The binder covers a largely hydrophobic patch on a DUF1330 domain-containing protein from Mycobacteriaceae, where a helical stretch meets neighboring strands. The binder is a nanobody, numbered sequentially along its chain rather than by an antibody scheme.

Target: MTELPDISGALNDFPADAPVQMVNLLKFKEPDGLDSYLQYGAGVAPLLERAGAKVRYGGSMPAVLLGEEAKPWWDVILIVEYPTPAAFLEMVTSEEYAAVHVHRAAALERGELIATSNWPLTA

Starting nanobody: QVQLQESGGGLVQPGGSLRLSCAASGTIDDSHTLGWYRQAPGKERELVASIMFGLLPIYAESVEGRFTISRDNVKNTLYLQMNSLKPEDTAMYYCRDYRSDSWGQGTQVTVSS

The two are predicted to dock like this:
Amino acid sequence: MTELPDISGALNDFPADAPVQMVNLLKFKEPDGLDSYLQYGAGVAPLLERAGAKVRYGGSMPAVLLGEEAKPWWDVILIVEYPTPAAFLEMVTSEEYAAVHVHRAAALERGELIATSNWPLTA
Amino acid sequence: QVQLQESGGGLVQPGGSLRLSCAASGTIDDSHTLGWYRQAPGKERELVASIMFGLLPIYAESVEGRFTISRDNVKNTLYLQMNSLKPEDTAMYYCRDYRSDSWGQGTQVTVSS
Repeated sequence: MTELPDISGALNDFPADAPVQMVNLLKFKEPDGLDSYLQYGAGVAPLLERAGAKVRYGGSMPAVLLGEEAKPWWDVILIVEYPTPAAFLEMVTSEEYAAVHVHRAAALERGELIATSNWPLTA
Repeated sequence: QVQLQESGGGLVQPGGSLRLSCAASGTIDDSHTLGWYRQAPGKERELVASIMFGLLPIYAESVEGRFTISRDNVKNTLYLQMNSLKPEDTAMYYCRDYRSDSWGQGTQVTVSS
């Protein structure tokens, strides 16, 4: 309900000239949700490239090693870095994105998109 | 329209290896989502492996750790390296391009002693 309309407000507190890392936590519908998500992936890939985005990590088969839950609710984590919050907003508000977003919506039983900023850790 | 042609199937003993190739008639690049599917007789076609965003391999749980998907954009070819093959891997294997919704003709893999 509030996913797209609330996005610009939530990003106002992020540094405008710094990268933002979007954490996607995804649970796919059975039986065909992953196929729909792969369709979305095919459609969004050129938009990601145009936005200057980079896929930093994709993970599956999560297991809880420390915590109270036996298993996370999600199947897959996907972390995508955008060069600025504006680059992300321009992509997700475009007509081209709307055309492929239907495949993402069809894919997911549940999804979360969480914006983060770089935590400057020293090696 | 992208046309896809699979090759590399055959008869192999359990524990053996095969490398499947899928040649594309057009340019494939990082923007294509390509995948391998398989279909055993009397069963529905199922996803085996795919490369999303040109770099994220995705595998069915049944083949994880045994199969490796890769691609060569210069040769316009998608590969599936299949190791530690089991009789349950016996199927017709198909290549798919999600962008054009194109399928290849398939290549048979038979795992039998």

The target's helical stretch presents Leu34, Asp35, Tyr37, Leu38, Gly41, Ala42 and Ala45, with Val55 on a strand alongside. The structures and outcomes described here are a prediction model's reading of the interface, and none comes from an experiment. Each design is built on and compared with the best so far, called the working design.

## Design 1: position 98

Tyr98→Glu replaces a CDR3 ring that rests on the target's Leu38. Computed binding goes down, and the mutation is dropped. The model cannot place the nanobody with confidence; plausibly, a carboxylate suits neither that leucine nor the target's nearby Asp35.

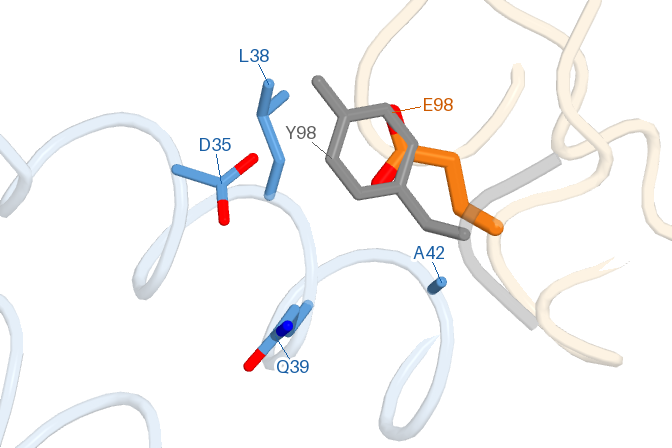
Tyr98→Glu, with the old side chain gray, the new one orange, and target Asp35, Leu38, Gln39 and Ala42 blue. In every panel, a dashed line is a polar contact in that particular model; the text goes by what most predictions agree on, which may be fewer bonds.

## Design 2: position 50

Ser50→Gly removes a small CDR2 side chain that also lies against target Leu38. This ranks better and becomes the working design. Gly50 only grazes Leu38, while the binder's Leu47 gains contact with target Asp35. The extra room may let the helix settle closer.

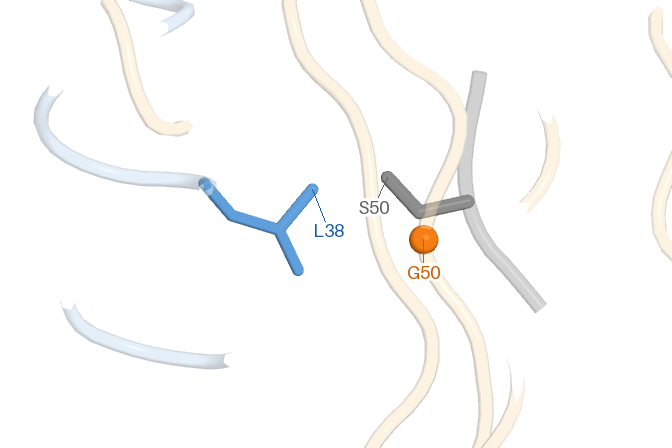
Ser50→Gly beside target Leu38.

## Design 3: position 50

Gly50→Lys puts a long, charged chain where glycine just brushes target Leu38. The result is expected to be a much weaker binder, so glycine stays. No reliable pose emerges, probably because lysine has too little room.

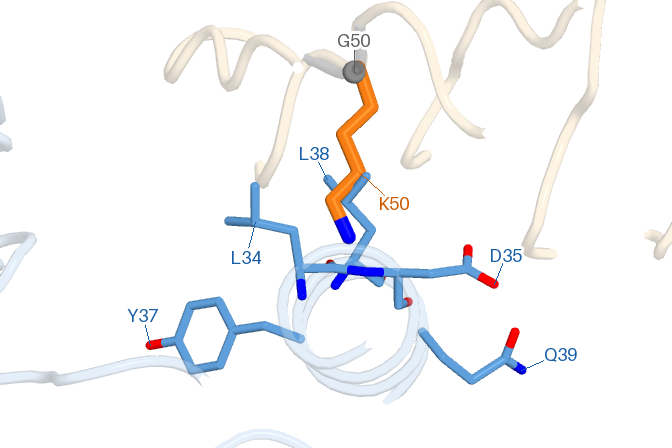
Gly50→Lys laid onto the earlier pose, with target Leu34, Asp35, Tyr37, Leu38 and Gln39.

## Design 4: position 50

Gly50→Gln offers a neutral side chain at the same spot over target Leu38. It ranks far worse and is discarded. The placement is again uncertain, which points to size, more than charge, as the problem.

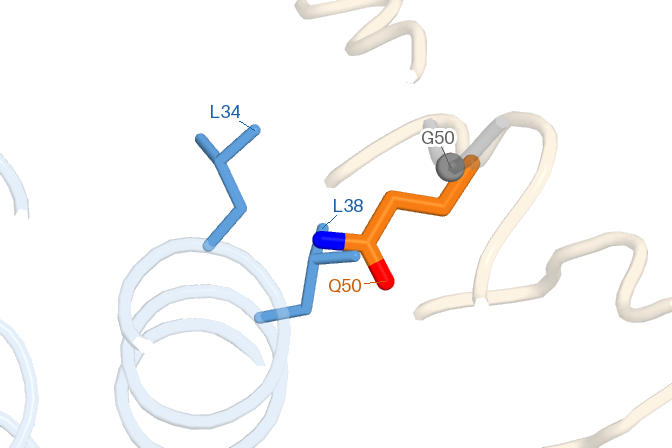
Gly50→Gln laid onto the earlier pose, with target Leu34 and Leu38.

## Design 5: position 31

Ser31→Asn alters a CDR1 residue in faint contact with target Ala42 and Ala45. The mutation is predicted to be harmless but no help, and is not kept. Asn31 hydrogen-bonds to target Glu49; at the exposed rim, such a bond may merely replace one with water.

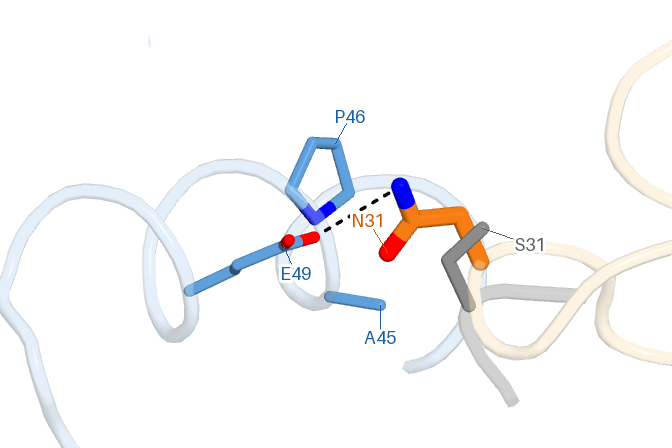
Ser31→Asn near target Ala45, Pro46 and Glu49.

## Design 6: positions 96 and 98

Arg96→Asn and Tyr98→Phe arrive together in CDR3. In the working design, Arg96 forms a salt bridge with target Asp35 and a hydrogen bond with Gln39. Tyr98 hydrogen-bonds to Asp35 and leans on Leu38 and Gln39.

The pair is predicted to impair binding and is set aside. Asn96 makes no lasting contact, and Phe98 retains only Leu38. Losing the polar links to Asp35 is a likely cause, though this design cannot apportion the cost.

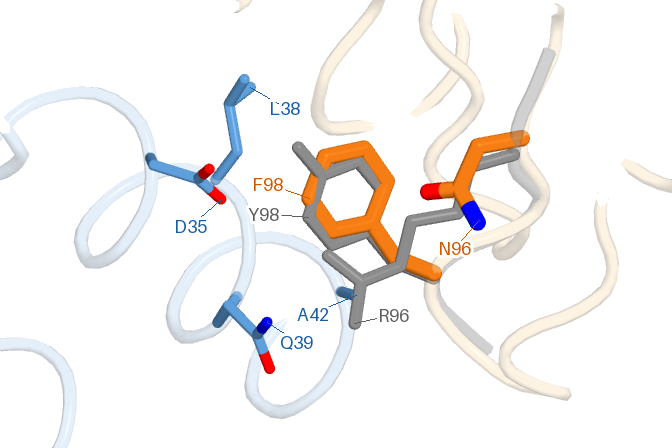
Arg96→Asn and Tyr98→Phe with target Asp35, Leu38, Gln39 and Ala42.

## Design 7: positions 50 and 58

Gly50→Leu and Ile58→Phe enlarge CDR2 residues that respectively skim target Leu38 and press on Leu34. Computed binding falls sharply, and the pair is rejected. The model finds no convincing pose. Earlier results make crowding at position 50 the suspect, without settling what Phe58 does.

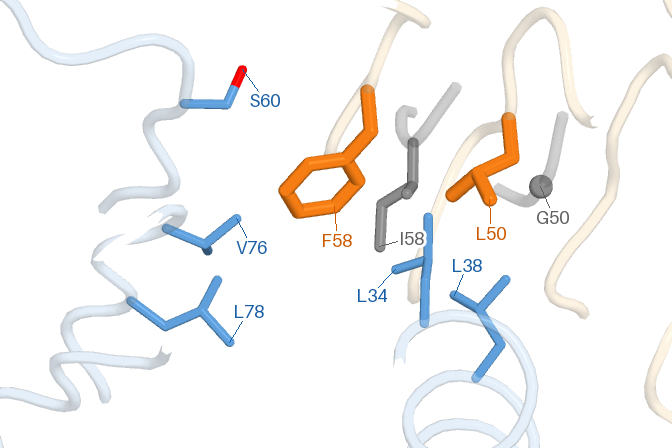
Gly50→Leu and Ile58→Phe with target Leu34, Leu38, Ser60, Val76 and Leu78.

## Design 8: positions 33 and 53

Thr33→Phe changes a CDR1 residue that touches target Leu38 and Ala42 and hydrogen-bonds to the Ala42 backbone. Phe53→Tyr adds a hydroxyl to a CDR2 ring nestled among target Gly41, Val44, Ala45, Leu48 and Val55.

The design ranks far worse, and both original residues stay. With no dependable pose, either bulk against the helix or a hydroxyl in a nonpolar pocket could be responsible.

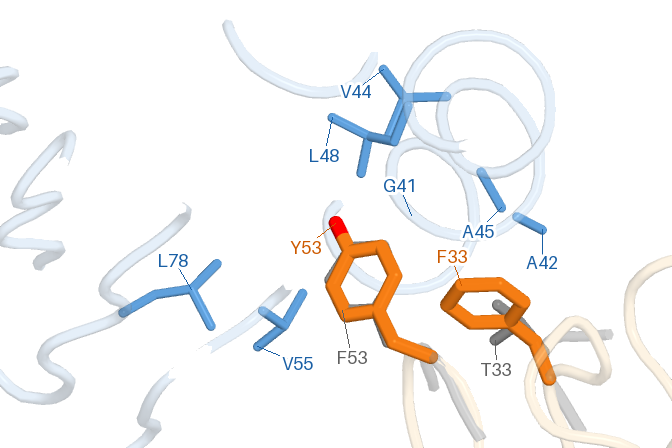
Thr33→Phe and Phe53→Tyr with target Gly41, Ala42, Val44, Ala45, Leu48 and Val55.

## Design 9: positions 58 and 98

Ile58→Phe is now paired with Tyr98→Phe. Ile58 contacts target Leu34, while Tyr98 lies on Leu38 and Gln39 and hydrogen-bonds to Asp35. Computed binding goes up, and both mutations enter the working design.

Phe58 spreads across target Phe28, Leu34 and Tyr37, and Phe98 keeps its packing without the hydrogen bond. The binder's Met52 and Leu56 also pick up target Gly41 and Val55, respectively. Broader hydrophobic contact may explain the gain, but neither mutation is tested alone.

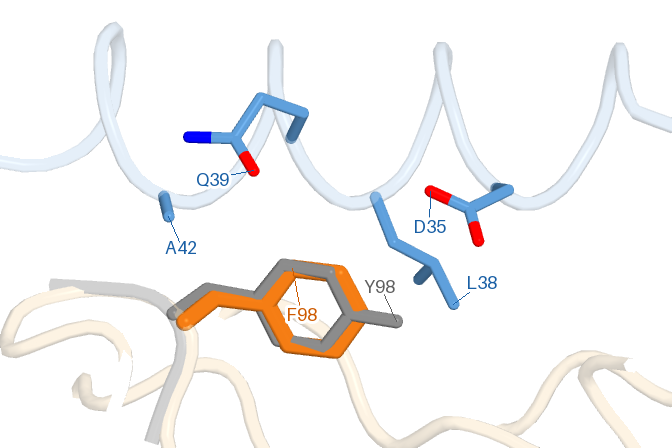
Tyr98→Phe with target Asp35, Leu38, Gln39 and Ala42.

## Design 10: position 59

Tyr59→Ser shrinks a CDR2 residue that scarcely reaches target Leu34. This is predicted to be very harmful and is not adopted. The pose becomes uncertain. So slight a contact does not explain the loss; the ring may support the nanobody's own structure.

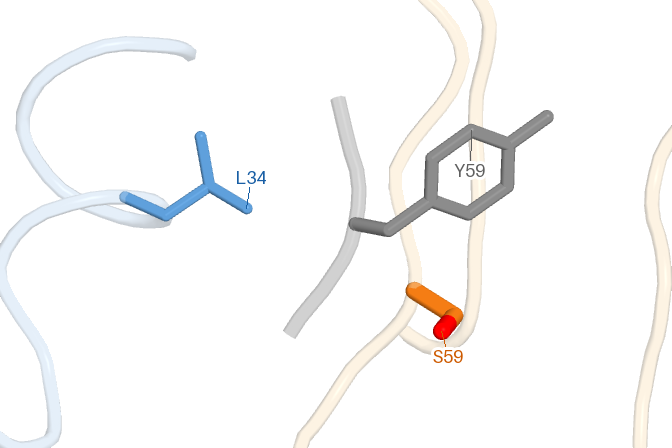
Tyr59→Ser near target Leu34.

## Design 11: positions 33 and 58

Thr33→Tyr and Phe58→Tyr replace residues that sit on target Leu38 and Ala42, and on Phe28, Leu34 and Tyr37, respectively. A much weaker binder is expected, so neither is kept. No trustworthy placement is found, and the damage could come from either site.

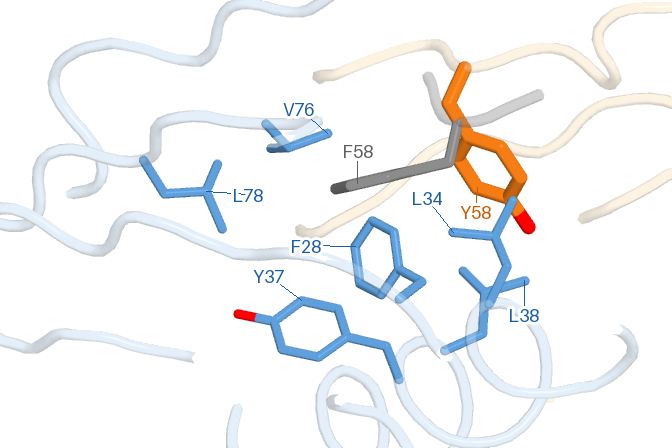
Phe58→Tyr with target Phe28, Leu34, Tyr37, Leu38, Val76 and Leu78.

## Design 12: position 58

Phe58→Tyr alone adds a hydroxyl to the ring against target Phe28, Leu34 and Tyr37. It ranks far worse, and phenylalanine stays. Tyr58 holds only Leu34, and the binder's Glu64 loses its hydrogen bond to target Ser60. This hydrophobic hollow apparently accommodates a polar tip poorly.

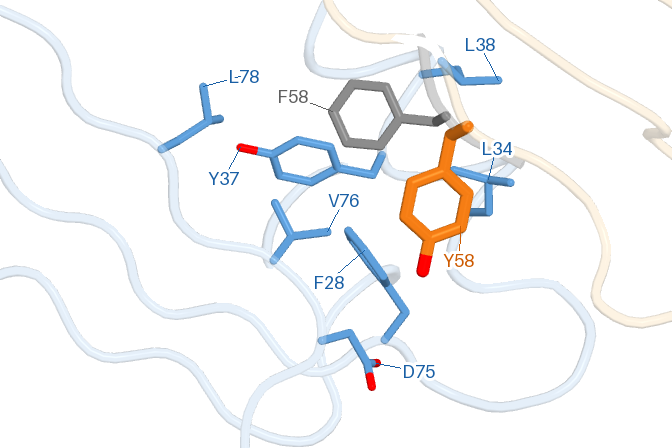
Phe58→Tyr among target Phe28, Leu34, Tyr37, Leu38, Asp75, Val76 and Leu78.

## Design 13: position 56

Leu56→Glu puts a charge on a CDR2 residue lying against target Val55 and Leu78. Computed binding drops steeply, so leucine remains.

Glu56 finds no stable partner. The binder's Leu55 gains target Gly58, but its Met52 loses Gly41 and its Phe58 loses Phe28 and Tyr37. A charge that resists burial seems to displace the whole loop.

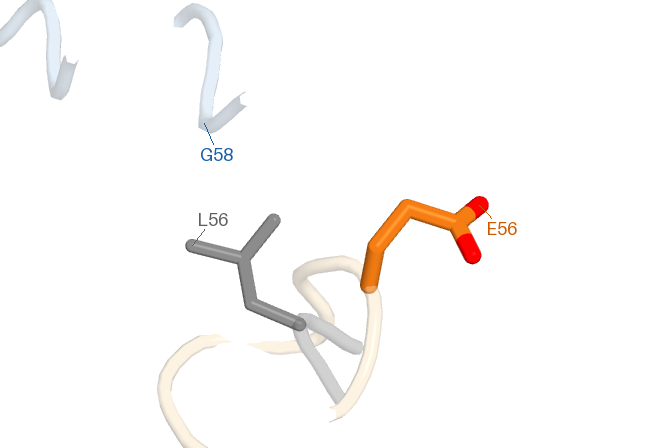
Leu56→Glu near target Gly58, with the old binder laid onto the new pose.

## Design 14: position 52

Met52→Trp exchanges a flexible CDR2 chain, fitted against target Tyr37, Leu38 and Gly41, for a rigid double ring. It is predicted to impair binding severely and is abandoned. The model settles on no clear pose, suggesting that tryptophan overfills the space.

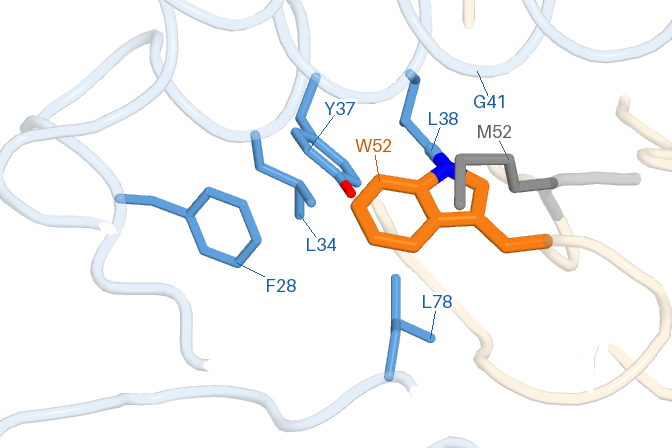
Met52→Trp with target Phe28, Leu34, Tyr37, Leu38, Gly41 and Leu78.

## Design 15: positions 53 and 58

Phe53→Trp enlarges the ring among target Gly41, Val44, Ala45, Leu48 and Val55, while Phe58→Tyr alters the one on Phe28, Leu34 and Tyr37. The combination ranks far worse and is not retained.

Trp53 keeps those neighbors, adds target Leu78 and hydrogen-bonds to the Gly41 backbone. Tyr58 touches only target Leu34 and Val76, and the binder's Met52 loses Leu38. Tyr58 alone already carries a large predicted cost, so tryptophan's own effect remains unknown.

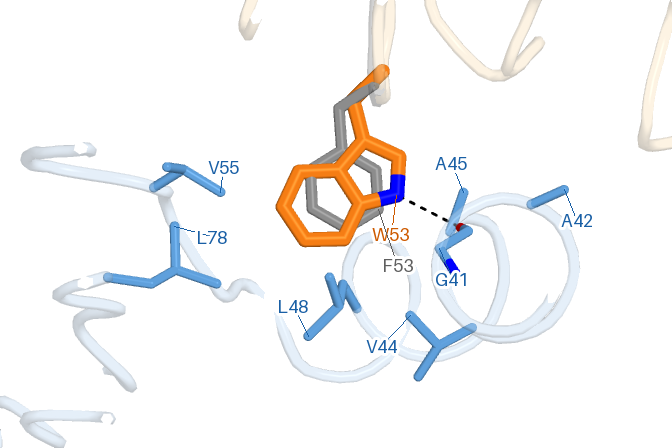
Phe53→Trp with target Gly41, Ala42, Val44, Ala45, Leu48, Val55 and Leu78.

## Design 16: position 55

Leu55→Tyr changes a CDR2 residue with no consistent target contact. The mutation is predicted to be helpful and joins the working design. Tyr55 rests on the target's Val55, probably extending the interface without disturbing its center.

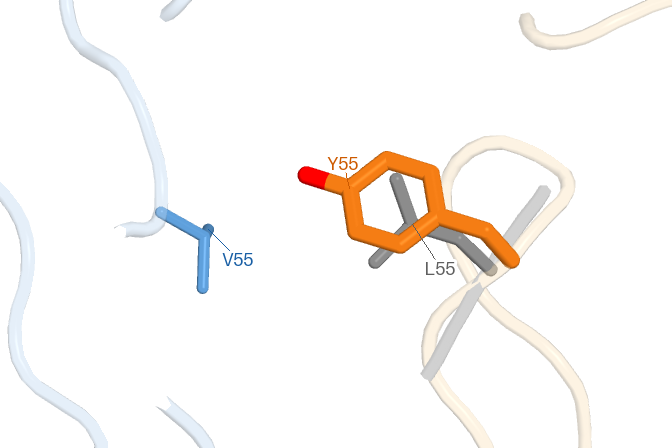
Leu55→Tyr beside the target's Val55.

## Design 17: position 33

Thr33→Leu replaces the residue that meets target Leu38 and Ala42 and hydrogen-bonds to the Ala42 backbone. Computed binding goes far down, and threonine stays. The pose is unreliable. Like the aromatics tried here, leucine is larger and cannot reproduce threonine's hydrogen bond; either difference could matter.

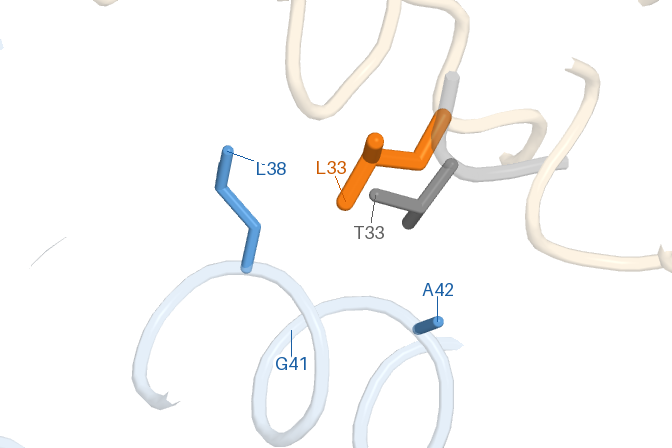
Thr33→Leu with target Leu38, Gly41 and Ala42.

## Design 18: position 56

Leu56→Tyr introduces a ring where leucine now contacts target Leu78. This is expected to be a much weaker binder and is not carried forward.

Tyr56 hydrogen-bonds to the backbone of target Val55 and lies along Val55, Tyr57 and Gly58. Meanwhile, the binder's Phe58 trades target Leu78 for Val76, and its Glu64 loses the bond to Ser60. As with glutamate, the loop appears to shift, and the new contacts do not compensate.

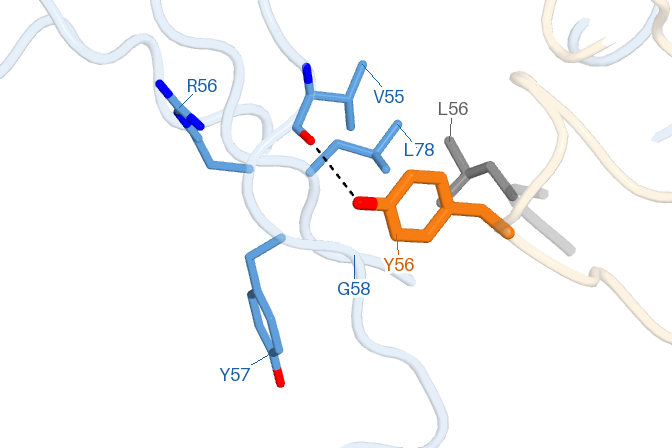
Leu56→Tyr with target Val55, Arg56, Tyr57, Gly58 and Leu78.

## What the predictions favor

The best overall is design 16, which carries Ser50→Gly, Leu55→Tyr, Ile58→Phe and Tyr98→Phe. It ranks far better than the start, although its predicted interface is only moderately confident.

Final nanobody: QVQLQESGGGLVQPGGSLRLSCAASGTIDDSHTLGWYRQAPGKERELVAGIMFGYLPFYAESVEGRFTISRDNVKNTLYLQMNSLKPEDTAMYYCRDFRSDSWGQGTQVTVSS

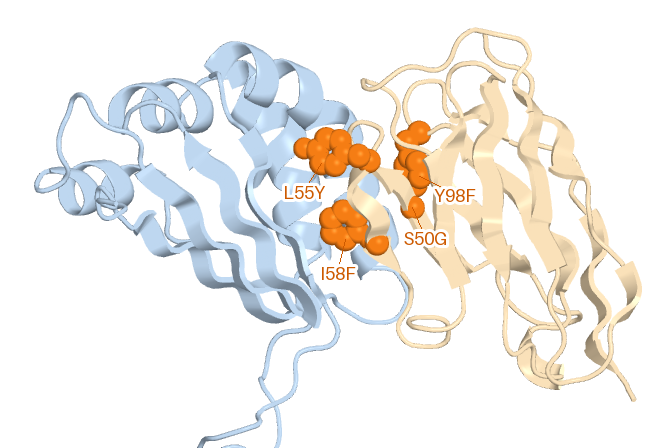
The final complex, with the target pale blue, the binder pale orange and side chains that differ from the start as orange spheres.

The predictions favor a close hydrophobic fit around target Leu38, supplied by the binder's Leu47, flexible Met52 and aromatic Phe98, with Gly50 leaving room. Phe53 covers the patch around target Val44 and Leu48, while Phe58 fills the hollow by Phe28, Leu34 and Tyr37. Toward the strands, the binder does best with leucine at 56 against target Leu78 and tyrosine at 55 against Val55.

Polar groups are favored where they have a partner: the binder's small Thr33 at the target's Ala42 backbone, and its Arg96 and framework Tyr37 at target Asp35. The binder's Tyr59 is worth keeping despite its slight contact.

The predictions argue against bulk at binder positions 33, 50 and 52, a hydroxyl on the ring at 58, glutamate at 56 or 98, and tyrosine at 56. On this target, an added hydrogen bond appears to be worth less than undisturbed hydrophobic packing.